Mutating a minibinder against a DUF5655 domain-containing protein

The target was a DUF5655 domain-containing protein: MAKGSQELERNFIAEAREKTGHDLAEWMTIIEQADLPAKQNTILKWIKDNHALNHMQASLLAGIYLNDGQPVFDYAVLFNKLFDGKDELLPLYRTLEQRIKDTLPDVLFIPTKAYISLEDQRVFGCITPMRAALRVGLDLGDAPFDDTLLPAKGLGAMPNIAHMIEVADEAVIPPDFTDYVAQAYARTHQK

The starting binder was: MPRDYDWEPVDELFERYSDLFELIGDDTSMLTHLLFQEAEDEGIPLDAVRERFDRRLAEKRAR

Modelled complex:
């Protein structure tokens, strides 16, 4: 059965003692005592060299350690941080989310530190909360810019997401919004 | 990436996560995060990682 990223991390943490010999708190102490440079690859290599863990286990521990001992893929925490001080944008976000879901029911909305990723295995867009607007980034290749479809700015997302639509209010969601989102999805999910 | 790009470091990175790649469902956030973080630490261009990821996903879906 295929599993989501948050579930995989939660299961690893819950099963850590059984699967690795130490629980998460013990691992955080072990890694801290090694006094390593704060680098993912340094920490994961040290774990593999000094303990009998596989690459995924070591990588997850290193990531959690570098995240101050907290889960990296806690979507509720990530989502709340993205909208911290921006609660006024939540109704607009839910409207955009629902319109995208109605058009593209398989799309996932995955919070990261900087944006909500739009993906169905492949990333095709993002929603980045700004101070007074949402910026919806889209992977549209060579599509021409116009009054609605702007050059991407301040998204925090991958460079290939080079277009955006900025929406400040539900009343002024562009009429072409869902068409552009569907175009980005179709372009990135060809063949 | 250029036609003569040496893909071996990228392919070695993906081999470290081959079991996760097969297990992961539609939510690829963990796999993407781990791949990109290790790539940055190793000096592997992120656009190379994305290009290979997209290719491997296309191959997986074709099965």
């Amino acid at each position: 059965m295929a599993k989501g990223s948050q579930e995989l991390e939660r299961n690893f943490i819950a099963e850590a003692r059984e699967k690795t010999g130490h629980d998460l708190a013990e691992w955080m102490t072990i890694i801290e005592q090694a006094d390593l440079p704060a680098k993912q690859n340094t920490i994961l290599k040290w774990i593999k060299d000094n303990h009998a863990l596989n690459h995924m286990q070591a990588s997850l521990l290193a990531g959690i350690y570098l995240n101050d001992g907290q889960p990296v893929f806690d979507y509720a925490v990530l989502f709340n941080k993205l909208f911290d001080g921006k609660d006024e944008l939540l109704p607009l976000y839910r409207t955009l989310e629902q319109r995208i879901k109605d058009t593209l029911p398989d799309v996932l909305f995955i919070p990261t530190k900087a944006y909500i990723s739009l993906e169905d295995q492949r990333v095709f867009g993002c929603i980045t909360p700004m101070r007074a607007a949402l910026r919806v980034g889209l992977d549209l290749g060579d599509a021409p810019f116009d009054d609605t479809l702007l050059p991407a700015k301040g998204l925090g997302a991958m460079p290939n997401i080079a277009h955006m639509i900025e929406v400040a209010d539900e009343a002024v969601i562009p009429p072409d919004f869902t068409d552009y989102v569907a175009q980005a999805y179709a372009r990135t999910h060809q063949k | 990436m250029p036609r003569d790009y040496d893909w071996e470091p990228v392919d070695e990175l993906f081999e470290r996560y081959s079991d996760l790649f097969e297990l992961i469902g539609d939510d690829t956030s963990m796999l993407t995060h781990l791949l990109f973080q290790e790539a940055e630490d190793e000096g592997i261009p992120l656009d190379a990682v994305r290009e290979r990821f997209d290719r491997r996903l296309a191959e997986k879906r074709a099965r």

All structures and binding effects here were computed, not measured, and could be mistaken.

With S29T/L34I/D54G, the binder was predicted to engage the target far more weakly. Binder Ser29 had hydrogen-bonded through its backbone to target Ser5, Leu34 had rested on target Ser59, and Asp54 had formed a salt bridge with target Arg122. The mutant could not be placed reliably, so no single mutation could be blamed.

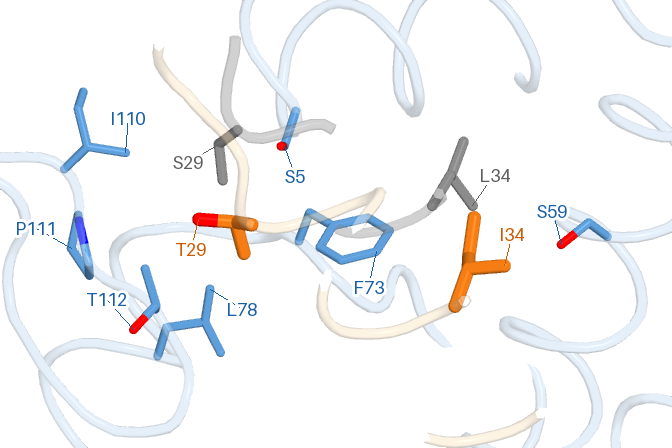
S29T and L34I near target Ser5, Ser59 and Phe73, with old side chains gray, new ones orange and target residues blue. In every panel, a dashed line is a polar contact in that particular model; some don't hold up in repeat predictions, and the text doesn't count them.

Relative to the starting design, D26K/E38L/D41G made the modelled interaction much weaker. Binder Asp26 had hydrogen-bonded to target Gln121 and Glu38 to target His55 and Ser59, while Asp41 had touched target Asn41. No dependable complex emerged. Leucine cannot make glutamate's side-chain hydrogen bonds, and glycine may have loosened the second helix.

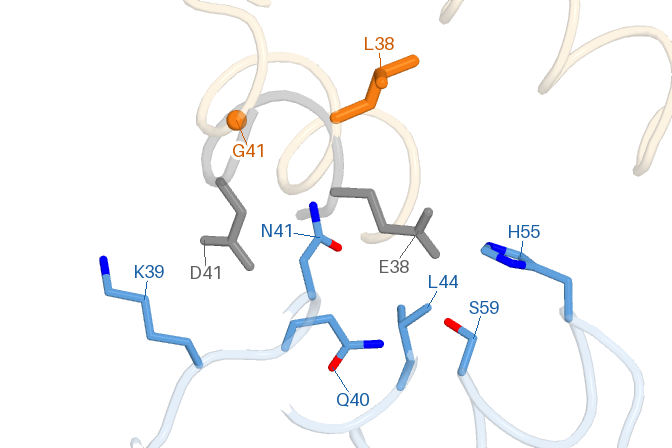
E38L and D41G overlaid on the earlier pose, near target Asn41, His55 and Ser59.

R16N/L23F/D26A made for a far worse predicted binder. Binder Arg16 had leaned on target His55, Leu23 had grazed target Ala2 and Lys3, and loop residue Asp26 had met target Leu108 and Gln121. The shorter side chains at 16 and 26 may have surrendered contact, but the mutant's position was uncertain.

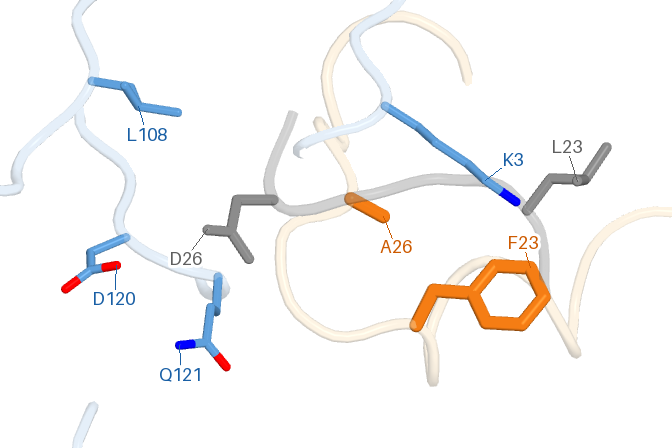
D26A and L23F with target Lys3, Leu108, Asp120 and Gln121.

In mutant L20F/E38T/F53Y, computed binding was greatly diminished. Binder Leu20 had packed against target Met56, Phe53 had brushed target Gln121, and Glu38 had reached target His55 and Ser59. No trustworthy pose showed whether the larger rings crowded the interface or the threonine fell short.

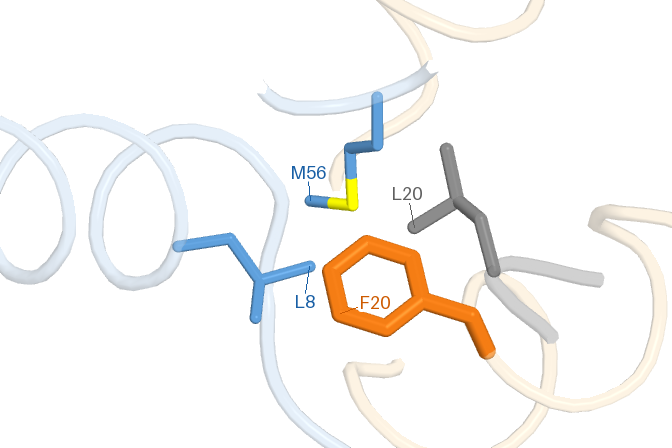
L20F overlaid on the earlier pose, beside target Leu8 and Met56.

Taking on L34S/Q37Y/E38H was expected to impair engagement severely. All three mutations lay in the binder's second helix, replacing Leu34 against target Ser59, the hydrogen-bond partner of target Gln40, and the acid bonded to target His55. The mutant found no convincing fit.

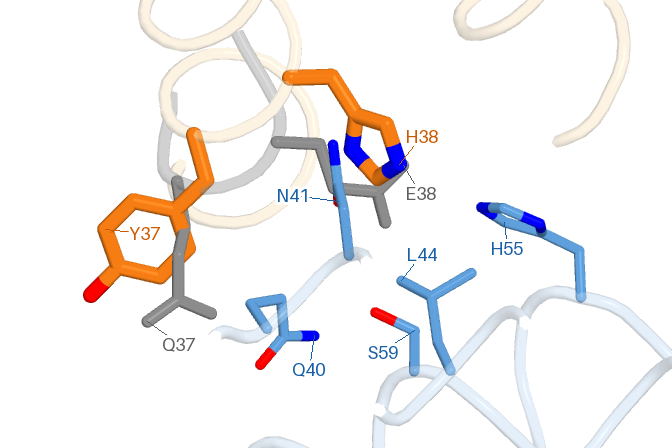
Q37Y and E38H overlaid on the earlier pose, near target Gln40, His55 and Ser59.

Compared with the starting design, D27H/D41S/L57W made the predicted interaction far weaker. Binder Asp27 had hydrogen-bonded to target Ser5 and Tyr75, whereas His27 only skimmed target Leu8. The binder sat differently, with Ser41 against target Lys39 and Trp57 against target Met158 and Pro159. These new contacts apparently did not make up for the old ones.

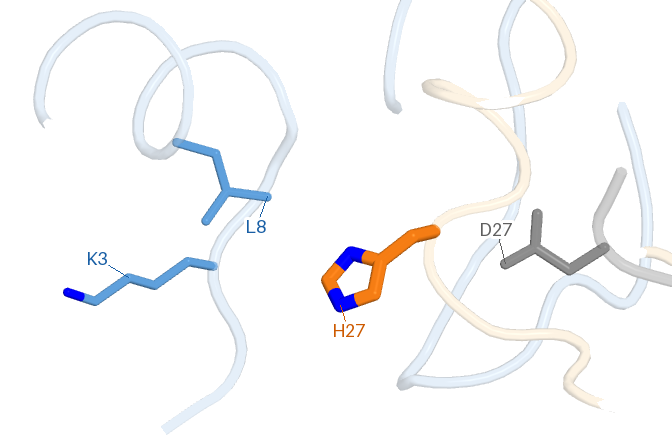
D27H near target Lys3 and Leu8, with the earlier binder overlaid on the mutant's pose.

T32R made for a better predicted binder and was carried forward. Binder Thr32, in the second helix, had made no consistent contact. The longer Arg32 hydrogen-bonded to the backbone of target Gln121 and lay against target Val123. That reach seemingly outweighed two losses: the bond from binder Thr28 to the same residue's backbone, and the salt bridge from binder Asp54 to target Arg122.

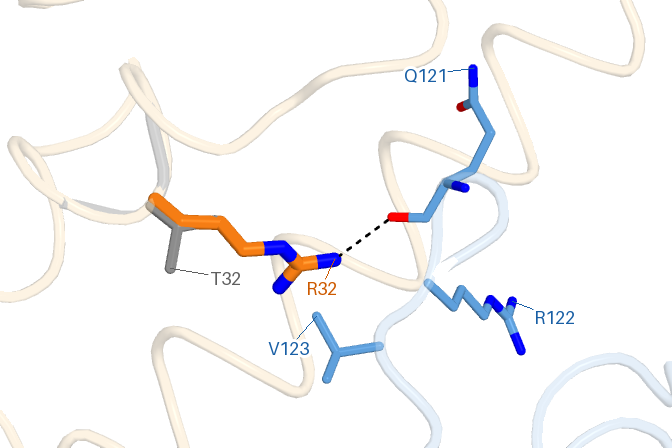
T32R with target Gln121, Arg122 and Val123.

In mutant R55A, built on the T32R design, modelled binding was about the same. Neither arginine nor alanine at this position in the binder's third helix held a lasting contact with the target, which probably explained the indifference. The mutation was not kept.

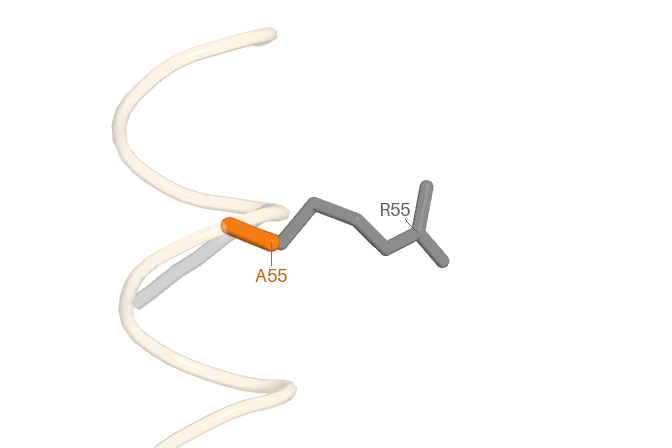
R55A, with no target residue close enough to draw.

With Y17F/I24V/R32T, engagement was predicted to fall sharply. Lacking tyrosine's hydroxyl, binder Phe17 still touched target His55 but lost the hydrogen bonds to it and to target Ser59. Binder Val24 remained as peripheral as Ile24, and Thr32 gave up the arginine's hold on target Gln121 and Val123. The losses at 17 and 32 were the likelier causes.

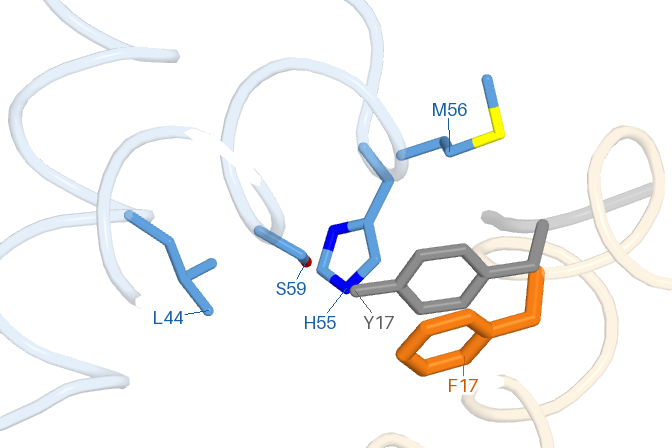
Y17F with target His55, Met56 and Ser59.

Relative to the best design so far, G25L/E42Q made the computed interaction much weaker. Binder Gly25 had shared a backbone hydrogen bond with target Lys3, while Glu42 had scarcely reached target Asn41. The loop may have needed glycine's flexibility or small size, though no reliable structure confirmed this.

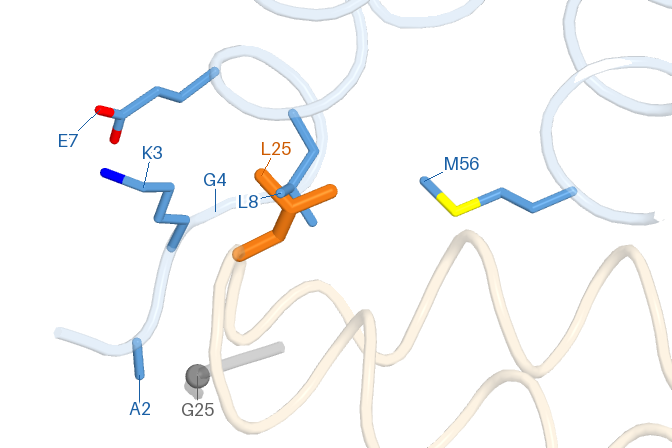
G25L overlaid on the earlier pose, near target Lys3, Gly4 and Leu8.

R16Y/D26H/E38K gave a far poorer binder in the predictions. Binder Arg16 and Glu38 had both contacted target His55, and Asp26 had hydrogen-bonded to target Gln121. The new contacts were unresolved, but lysine at 38 reversed the charge and could not accept hydrogen bonds as the acid could, a plausible cost.

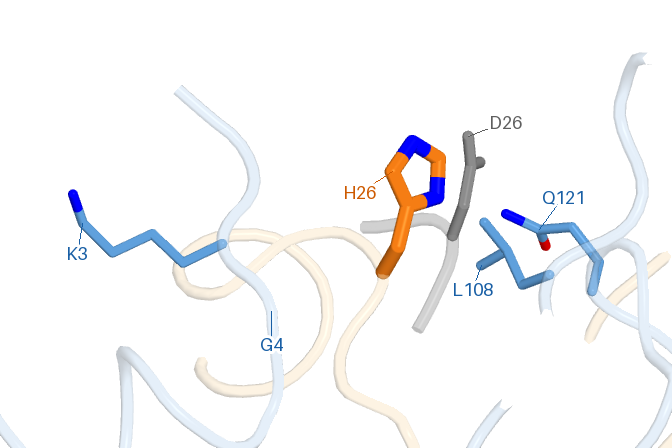
D26H overlaid on the earlier pose, near target Leu108 and Gln121.

In mutant L34T, predicted binding was strongly diminished. This one mutation, at a binder residue that had rested on target Ser59, left no credible bound arrangement. Threonine is shorter and more polar than leucine and branches next to the backbone, so it probably filled the space poorly and suited the helix less.

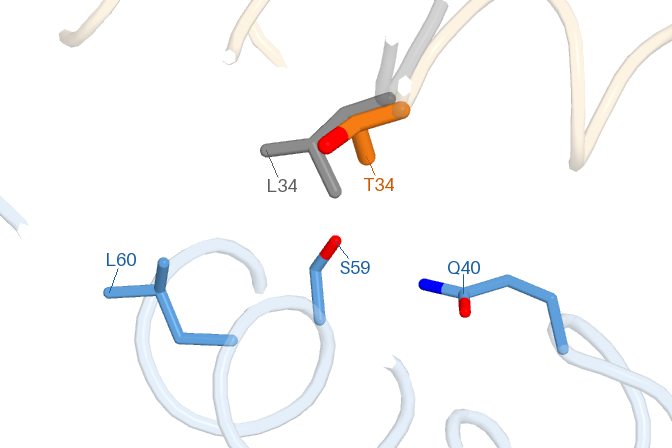
L34T with target Gln40, Ser59 and Leu60.

Adopting M30R/Q37E/D54E was expected to impair engagement badly. Binder Met30 had nestled among target Ser5, Leu8, Glu9, Leu60 and Phe73. In a shifted pose, Arg30 lay against target Phe73, Tyr75 and Leu78, Glu37 bonded to the backbone of target Lys113, and Glu54 had no steady partner. Binder Arg16 and Tyr17 both left target His55. A charge may have been unwelcome in methionine's partly hydrophobic pocket.

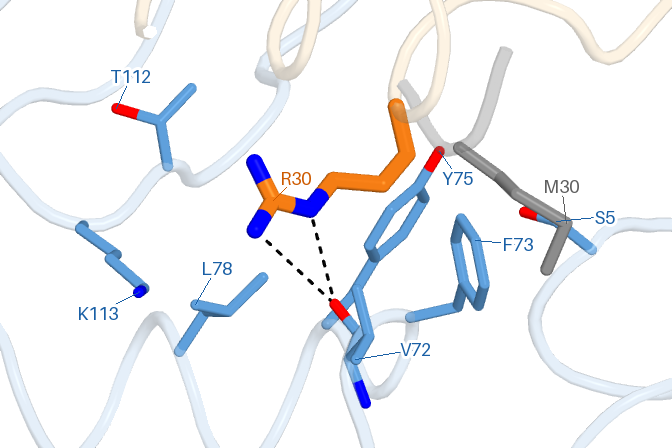
M30R with target Val72, Phe73, Tyr75 and Leu78.

Against the best design so far, Q37Y/R50L made the modelled interaction far weaker. Binder Gln37 had hydrogen-bonded to target Gln40, and Arg50, in the third helix, to target Asn160. A bulky ring and a nonpolar side chain may have suited these amides poorly, although the mutant's placement remained doubtful.

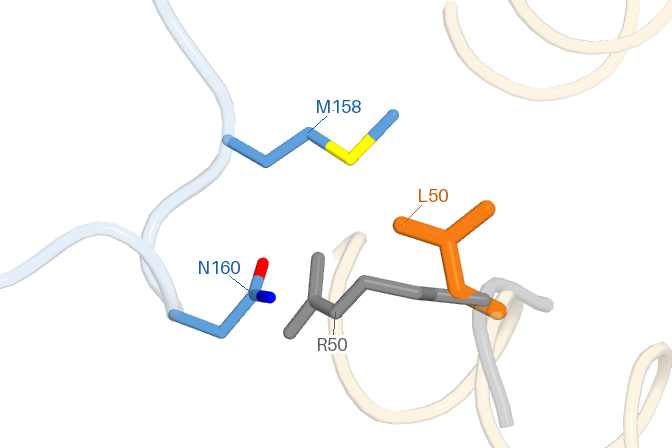
R50L with target Met158 and Asn160.

L23A/D26R/E38D made for a better computed binder, and all three joined T32R. Binder Arg26 formed a salt bridge with target Asp120, lay along target Leu108 and bonded to the backbones of target Asp106 and Gln121. Binder Ala23 retained the backbone bond to target Lys3, and Asp38 held target His55 while releasing Ser59. Replacing an acid with a base beside target Asp120 was the likeliest benefit, though it was not tested alone. Lysine at 26 had fared poorly, but in a mutant that also removed the acid at 38.

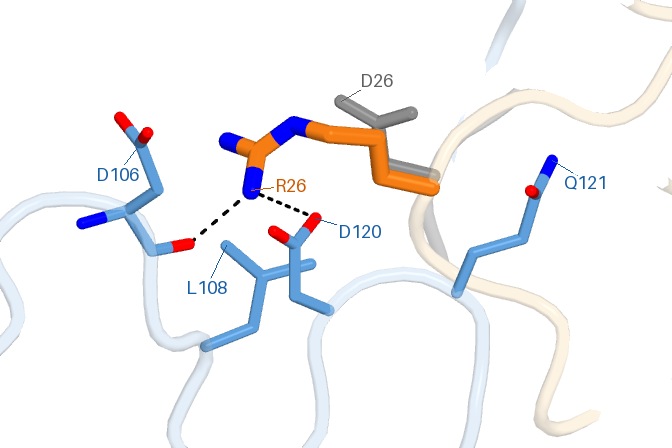
D26R with target Asp106, Leu108, Asp120 and Gln121.

In mutant L34Y/D41A, predicted binding was enhanced, and both mutations were kept. Binder Leu34 had by then only brushed target Ser59 and Leu60, whereas Tyr34 packed against both and against target Gln40, Gly63 and Phe73. Binder Ala41 still touched target Asn41 but lost the hydrogen bond to it. The broad ring probably filled space that leucine had left open, although its effect was not separated from that of D41A.

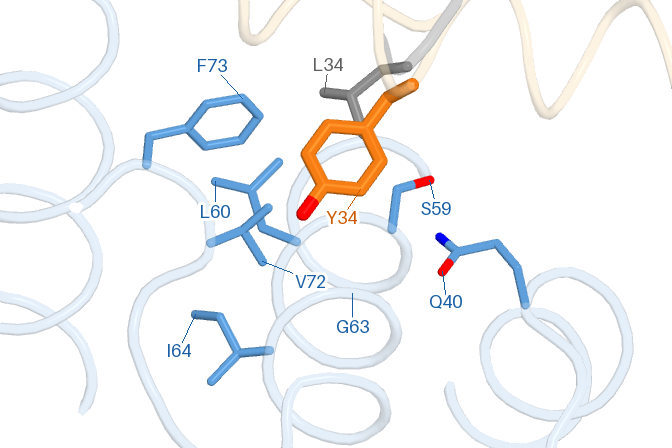
L34Y with target Gln40, Ser59, Leu60, Gly63 and Phe73.

With M30E/A58R, the best design so far was predicted to engage the target far more weakly. Binder Ala58 had made no regular contact, while Met30 had occupied the pocket lined by target Leu8, Leu60 and Phe73. The mutant had no well-defined pose. Burying an acid there, beside target Glu9, seemed the more likely problem.

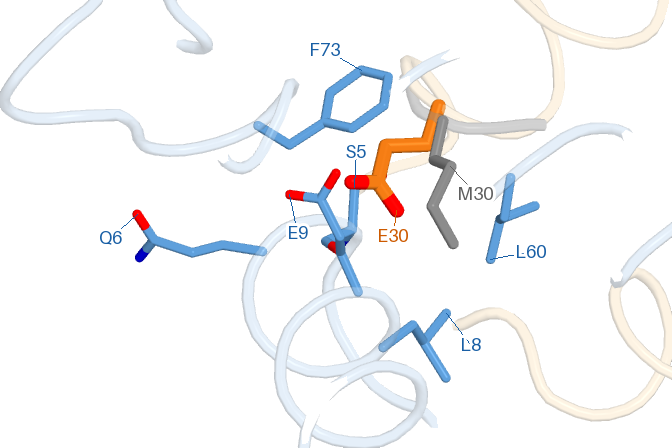
M30E overlaid on the earlier pose, among target Leu8, Glu9, Leu60 and Phe73.

The best design overall carried L23A/D26R/T32R/L34Y/E38D/D41A and was predicted to bind far better than the start, with a confidently modelled interface: MPRDYDWEPVDELFERYSDLFEAIGRDTSMLRHYLFQDAEAEGIPLDAVRERFDRRLAEKRAR

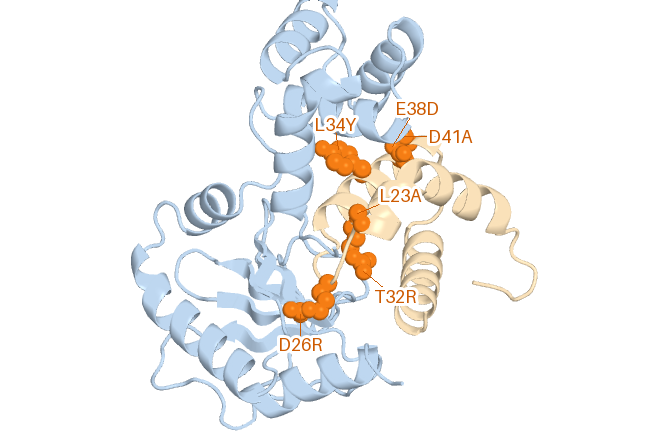
The final complex, with the target pale blue, the binder pale orange and the mutated side chains as orange spheres.

The predictions favored a binder whose second helix offered large, uncharged side chains to the surface around target Leu60 and Phe73, with methionine at 30 and tyrosine at 34. They also favored long, basic side chains along the target stretch from Asp120 to Val123, supplied by binder Arg26 and Arg32. Of the retained mutations, only T32R was shown to help the predicted binding by itself. Target His55 was best served by hydrogen-bonding partners, namely tyrosine at binder position 17 and an acid at 38. The binder's loop kept Gly25, along with Asp27 to bond to target Ser5 and Tyr75, while alanine was tolerated at binder positions 23, 41 and 55.

The clearest change to avoid was threonine at binder position 34. The predictions also disfavored mutants with a charge at 30, no acid at 38, no hydroxyl at 17, or more bulk at 25 or 27, although each of those changes came with other mutations.